Mutating a minibinder against CcgAII

The starting design is an 86-residue helical minibinder, and its target is the CcgAII protein from Enterobacterales. Every structure here is a model, and computation, not measurement, decides whether a mutation strengthens, weakens or preserves binding.

Target sequence: MCEYHDYEIINKYRNIFSELSKTEQSRCGCVYEMYQRNLSTAIDGYLSELTQEDKRKVIQLARAEFDYISPEEITEAIRQNQEDGYCSHGLDPNCCPLGCGDI

Starting design: SVEKEIEEIVRKFEELERKGELDFIKALKLNHELMKIMSKQLTKESRIIFERAYNAIVEKMAKKKMTPMQAMKLLIHIYKVLKARQ

A model of the two together, with the target as the first chain:
């Protein structure tokens, strides 16, 4: 079975996702939920190019090493924040450094 | 329990620090989890004070003016002070 192929795929995407992580760390304004969502969205772009079998393995990598959450999980996290009285970034709107209380 | 959840996150901090694996993003994630757990235990007035302190602490940590362990300990200390005043 193709254990060498699995190794190559995982290493390729670990390197790609590591560079994405560096980019999103610089953009998140110290807001973890922004980091997680932006990185996960960027990862989704790469998942669409994979076969279903490779996609499953790359998702396991993304979840284990890059805090990946699916689009459905992002939607639910935003809904939960709203239900709890928080902005979409998981903070009180008056305290969000991204200015969520301005509108 | 809330205390058990806080203790579990503190153990994760300490384990990562011991291994030399406690980088900024891991510290940001764990401090965010602490902030969310602790904020839910505070009145609205205390929560505003606490979350403003949280924002300042993570900014200092990002600028390396505070270590991840110092940030975590300060956050917990502020929470305990605010909780005791309620």
């Amino acid at each position: 079975m193709c254990e060498y192929h699995d190794y190559e795929i995982i290493n390729k995407y670990r390197n790609i996702f590591s560079e994405l992580s560096k980019t999103e760390q610089s953009r998140c304004g110290c807001v973890y939920e922004m980091y997680q969502r932006n990185l996960s969205t960027a990862i989704d772009g790469y998942l669409s190019e994979l076969t279903q079998e490779d996609k499953r393995k790359v998702i396991q990598l993304a979840r284990a090493e890059f805090d990946y959450i699916s689009p459905e999980e992002i939607t639910e996290a935003i809904r939960q924040n709203q239900e709890d009285g928080y902005c979409s970034h998981g903070l009180d709107p008056n305290c969000c450094p991204l200015g969520c209380g301005d509108i | 329990s809330v205390e058990k959840e806080i203790e579990e996150i503190v153990r994760k901090f300490e384990e990562l620090e011991r291994k030399g694996e406690l980088d900024f993003i891991k510290a940001l994630k764990l401090n965010h989890e602490l902030m969310k757990i602790m904020s839910k235990q505070l009145t609205k007035e205390s929560r505003i004070i606490f979350e403003r302190a949280y924002n300042a602490i993570v900014e200092k940590m990002a600028k390396k003016k505070m270590t991840p362990m110092q940030a975590m300990k300060l956050l917990i200390h502020i929470y305990k002070v605010l909780k005791a005043r309620q």

The binder meets the target with its second and third helices. On helix 2, I25 rests against target Q25 and Y35, L28 against target C30 and Y32, and K29 against target Y32 while pairing with D67. Binder H32 touches target Y32 and hydrogen-bonds to E33, binder M35 meets target L91, and binder K36 makes a salt bridge to target E33 and a hydrogen bond to N81.

Helix 3 faces a loop near the target's C-terminus. Binder K44 and R47 pair with target D92, and R47 also leans on target Y86. Binder I48 and E51 touch target C95. Binder E51 and N55 hydrogen-bond to the target backbone at D92 and C95 respectively, and N55 lies against target P97. Each mutant is built on the incumbent, the best design so far, and compared with it.

Mutant 1. K29F brings a large decline in predicted affinity from the incumbent. The binder's lysine lies along target Y32 and ends in a salt bridge to target D67. Phenylalanine could in principle stack on a tyrosine, but it has no charge to offer the aspartate. The mutant cannot be placed reliably on the target, so lost charge pairing and awkward bulk are only inferred causes.

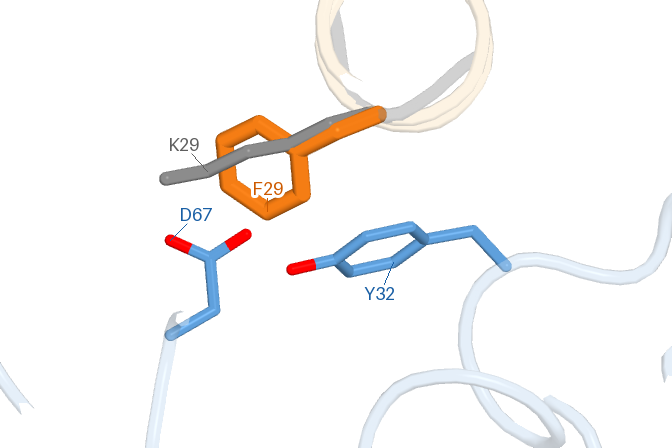
K29F laid onto the earlier design's pose, with the old side chain in gray, the new one in orange and target Y32 and D67 in blue. Here and below, any dashes link polar atoms that lie close in one sampled model; the discussion ignores those that don't recur across predictions.

Mutant 2. With I25R, the binder is expected to be looser than the incumbent. Isoleucine provides a compact, nonpolar surface against target Q25 and Y35. Arginine is long, flexible and charged, and probably fits that spot less well, although no dependable pose emerges to show it.

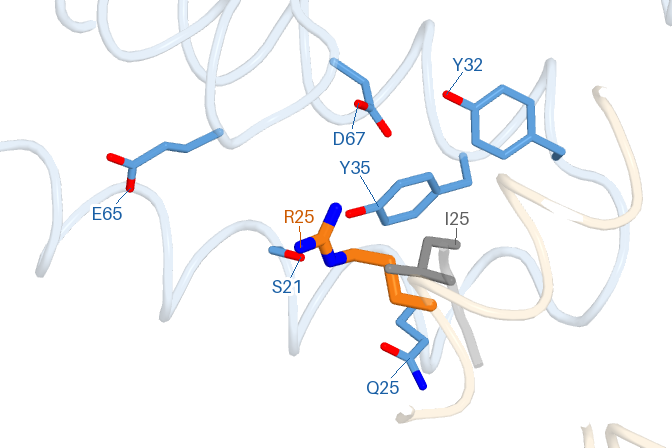
I25R with target S21, Q25, Y32, Y35, E65 and D67.

Mutant 3. For L28M, the computed binding call is greatly weakened relative to the incumbent. Leucine sits against target C30 and Y32, and with methionine the binding arrangement becomes uncertain. Both side chains are hydrophobic, which suggests that leucine's branched shape matters here.

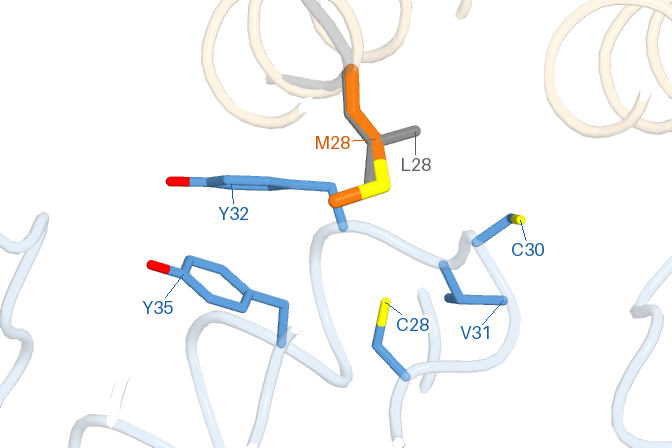
L28M with target C28, C30, V31, Y32 and Y35.

Mutant 4. According to the prediction, K40R binds about as well as the incumbent. The binder's lysine only grazes target D84 and Y86, and arginine makes no lasting contact. In this design there seems to be little at the position to lose, and the lysine stays.

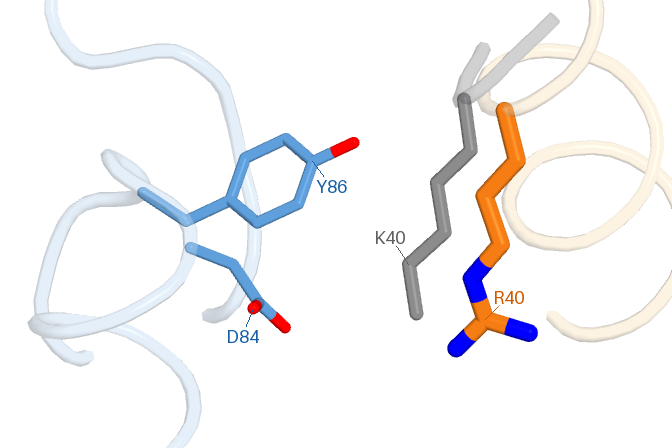
K40R with target D84 and Y86.

Mutant 5. R47K shows no real departure from the incumbent in predicted affinity. Arginine leans on target Y86 and pairs with D92, whereas lysine only brushes D92. The binder also loses the K44 salt bridge to target D92 and the M35 contact with target L91, and its E51 comes near the like-charged D92. These losses cost surprisingly little, so the salt bridges to D92 probably contribute little. The mutation is not kept.

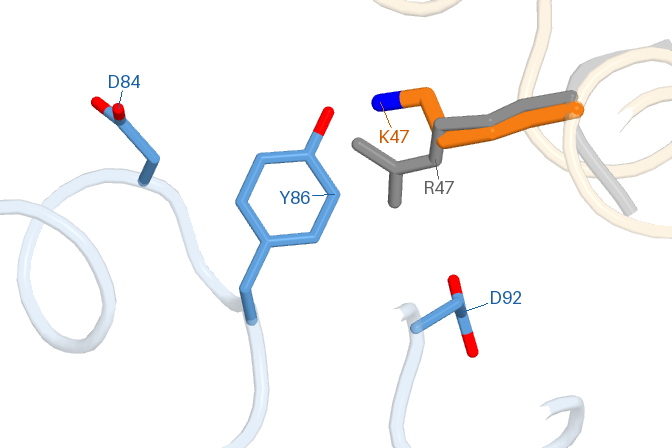
R47K with target D84, Y86 and D92.

Mutant 6. K29G is modelled as a looser binder than the incumbent, with no trustworthy pose. Glycine gives up both the contact with target Y32 and the charge that meets target D67. Since a bulky replacement and a minimal one both fall short, the likely requirement is lysine's combination of reach and positive charge.

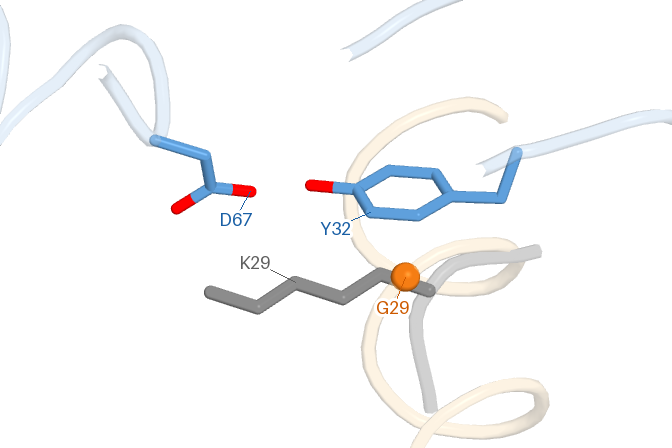
K29G with target Y32 and D67.

Mutant 7. I48L leaves computed binding essentially unchanged, and the incumbent stands. Isoleucine rests on target C95, while leucine makes only glancing contact with target D92, N94 and C95. The salt bridge from binder K44 to target D92 disappears again without evident cost. This part of the interface appears tolerant of small changes.

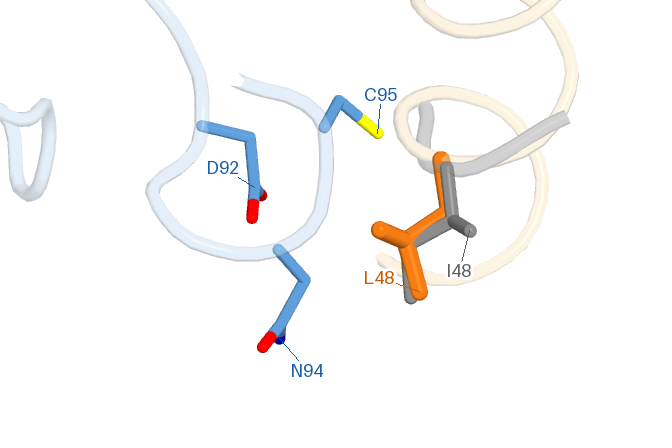
I48L with target D92, N94 and C95.

Mutant 8. The prediction has S39G binding far better than the incumbent. Serine and glycine alike make only slight contact with target Y86, and the gains appear elsewhere: binder K36 now lies against Y86, and binder E51 against target L91 and D92. Glycine usually costs a helix some stability, but removing the side chain here may let the target loop settle closer to both helices. S39G becomes the incumbent.

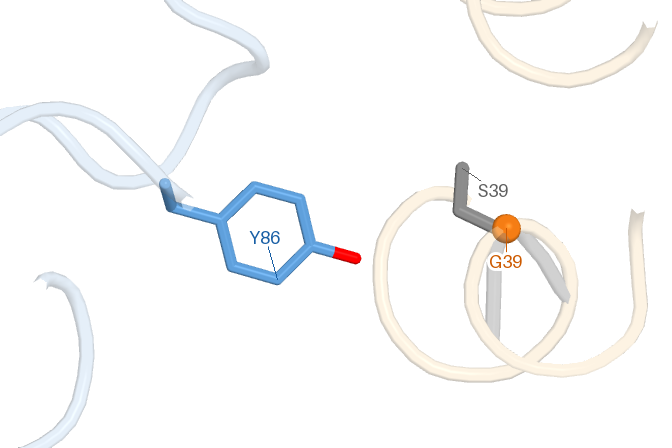
S39G with target Y86.

Mutant 9. For T43G, predicted affinity stays level with the incumbent. The position is in the binder's loop between helices 2 and 3, and neither residue holds a contact with the target. A glycine here has no apparent way to help, and it is not carried forward.

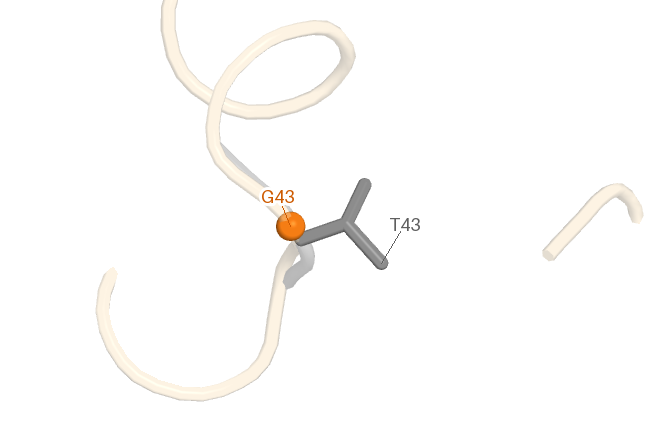
T43G, with no target residue close enough to be drawn.

Mutant 10. E51K is expected to bind far more loosely than the incumbent. Glutamate lies against target L91, D92 and C95 and hydrogen-bonds to the D92 backbone. Lysine might seem a natural partner for an aspartate, yet the mutant finds no convincing pose. It may be that a flexible, positive side chain neither fits this surface nor replaces what glutamate provides.

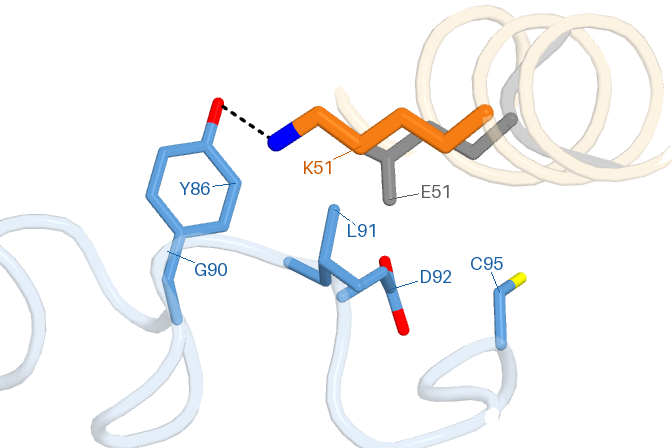
E51K with target Y86, G90, L91, D92 and C95.

Mutant 11. The computed call for I25F is binding much weakened relative to the incumbent. An aromatic ring replaces the isoleucine that meets target Q25 and Y35, and the complex can no longer be modelled with confidence. The ring is still nonpolar, so its size or flat shape is the more plausible problem.

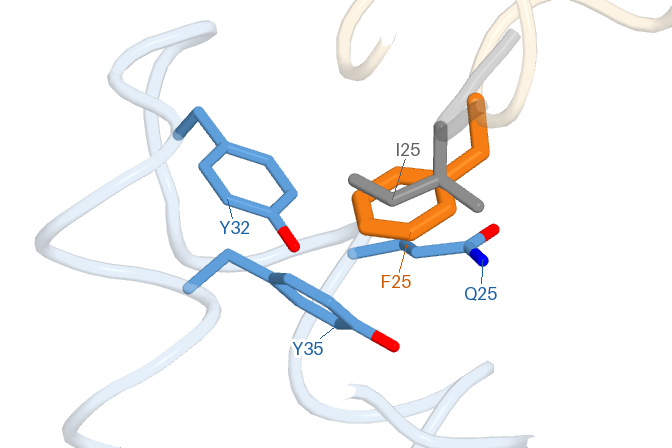
I25F with target Q25, Y32 and Y35.

Mutant 12. According to the prediction, M35D binds much as the incumbent does. Methionine rests on target L91, which aspartate hardly reaches. Binder E51 and Y54 also lose contact with L91, and E51 loses its hydrogen bond to the target backbone at D92. In exchange, binder K36 meets target G90 and binder K40 packs against target D84. The changes may offset one another, and the methionine stays.

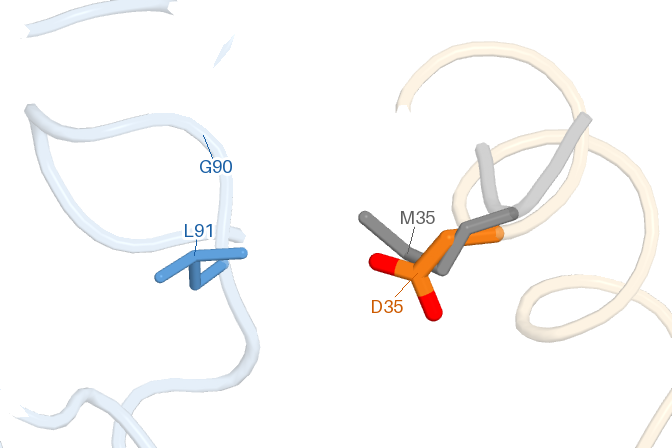
M35D with target G90 and L91.

Mutant 13. I25L gives a steep decline in predicted affinity from the incumbent, and its placement on the target is unresolved. Leucine has the same size as isoleucine and differs only in where it branches. Together with the arginine and phenylalanine results, this suggests that the site by target Q25 and Y35 favors isoleucine's particular shape.

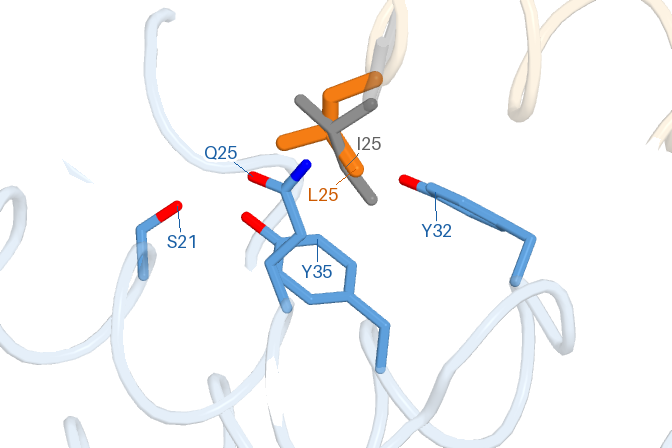
I25L with target S21, Q25, Y32 and Y35.

Mutant 14. K40M makes the modelled binder looser than the incumbent. In the S39G design, binder K40 forms a salt bridge with target D84, while methionine keeps no stable contact. Binder E51 and Y54 also slip off target L91, but that happened in M35D without a penalty, so the lost charge pair is the likelier cause. The neutral K40R result kept the charge and came before this bridge was present.

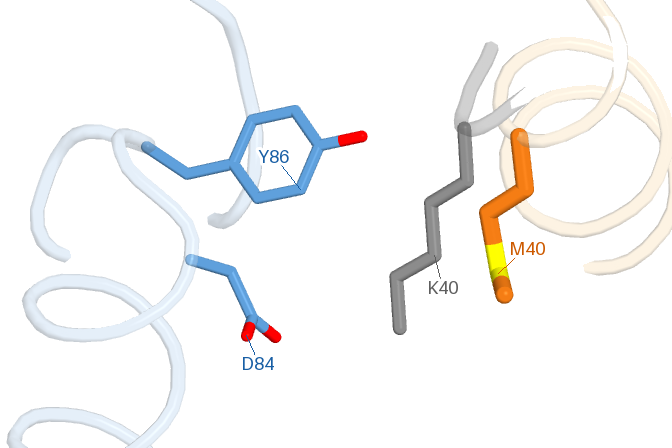
K40M with target D84 and Y86.

Mutant 15. For E51W, computed binding is improved relative to the incumbent. Tryptophan gives up the hydrogen bond to the target backbone at D92, keeps contact with target L91, D92 and C95, and extends to Y86. Helix 2 adjusts as well: binder I25 gains target Y32, binder K36 gains target G90, and binder H32 hydrogen-bonds to the G90 backbone. H32 loses its contact with target Y32 and its hydrogen bond to E33, and binder M35 leaves target L91. Given the lysine result, this position seems to reward broad coverage of the loop and to need no charge. E51W joins S39G in the incumbent.

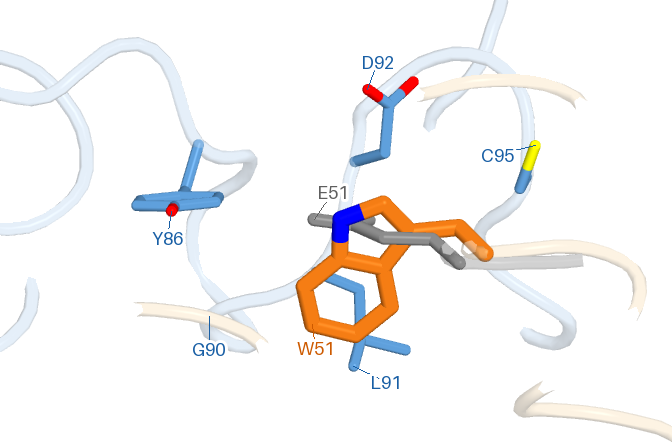
E51W with target Y86, G90, L91, D92 and C95.

Mutant 16. The prediction has I78T binding far worse than the incumbent. The position is on binder helix 4, and neither residue keeps a target contact. Even so, binder H32 moves from target G90 back to Y32, binder I25 loses target Y32, and binder M35 regains target L91. The cause is presumably indirect: a smaller, polar residue may disturb the binder's own packing and shift helix 2.

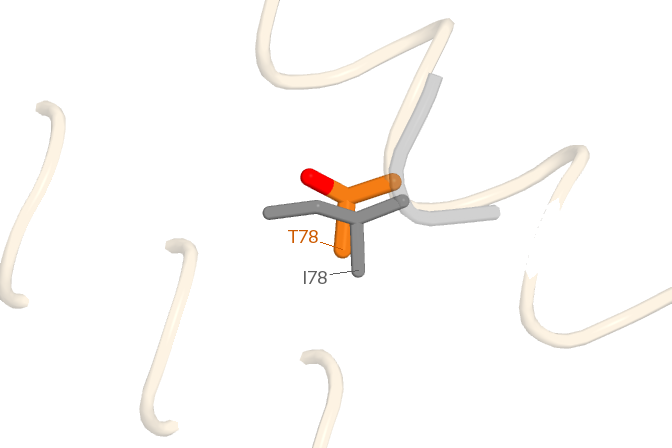
I78T, with no target residue close enough to be drawn.

Mutant 17. V81I produces no appreciable change in predicted affinity from the incumbent. This position is also on binder helix 4 and has no steady contact with the target before or after. The mutation preserves a branched, nonpolar side chain, which may be why it is tolerated. Valine is retained.

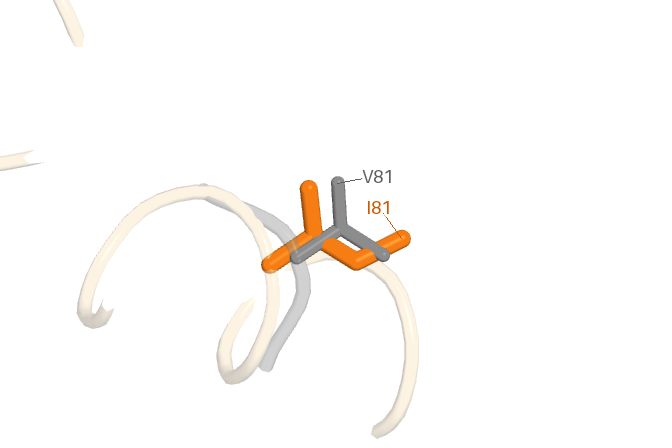
V81I, with no target residue close enough to be drawn.

Mutant 18. K36L is expected to be a far looser binder than the incumbent. Lysine pairs with target E33, hydrogen-bonds to N81 and lies against Y86 and G90. Leucine can make neither polar interaction and only skims G90. Binder H32 again leaves target G90 for Y32, and binder I25 loses target Y32. The lysine probably anchors helix 2 between the target's helical region and its loop.

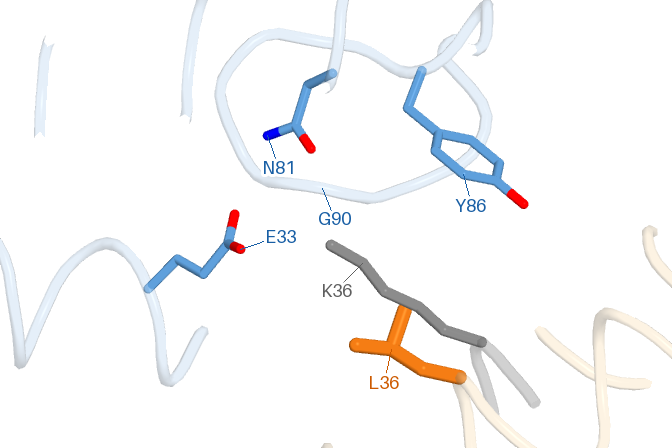
K36L with target E33, N81, Y86 and G90.

The best design overall is S39G+E51W. It is predicted to bind far better than the starting design, and its interface is modelled with confidence.

Final design: SVEKEIEEIVRKFEELERKGELDFIKALKLNHELMKIMGKQLTKESRIIFWRAYNAIVEKMAKKKMTPMQAMKLLIHIYKVLKARQ

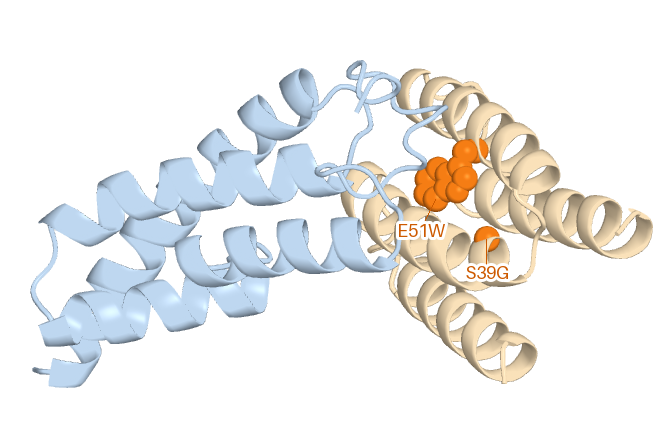
The final complex, with the target in pale blue, the binder in pale orange and the positions changed from the start, S39G and E51W, as orange spheres.

Against the target surface formed by Q25, C30, Y32 and Y35, the predictions favor branched hydrophobic side chains of a precise shape: isoleucine at binder position 25 and leucine at 28. They favor lysines at binder 29, 36 and 40, facing target D67, E33 and D84. Along the target loop, they favor glycine at binder 39, apparently to make room, and tryptophan at 51 to cover target Y86, L91, D92 and C95. Binder H32 and N55 hydrogen-bond to that loop's backbone and V58 touches target C30, though these positions are untested.

Binder positions 35, 43, 47, 48 and 81 tolerate the mutations tried, and salt bridges to target D92 look dispensable. The predictions argue against reshaping binder 25 or 28, even conservatively, against removing the charge at 29, 36 or 40, and against lysine at 51. They also favor keeping isoleucine over threonine at 78, which appears to support the interface without touching the target.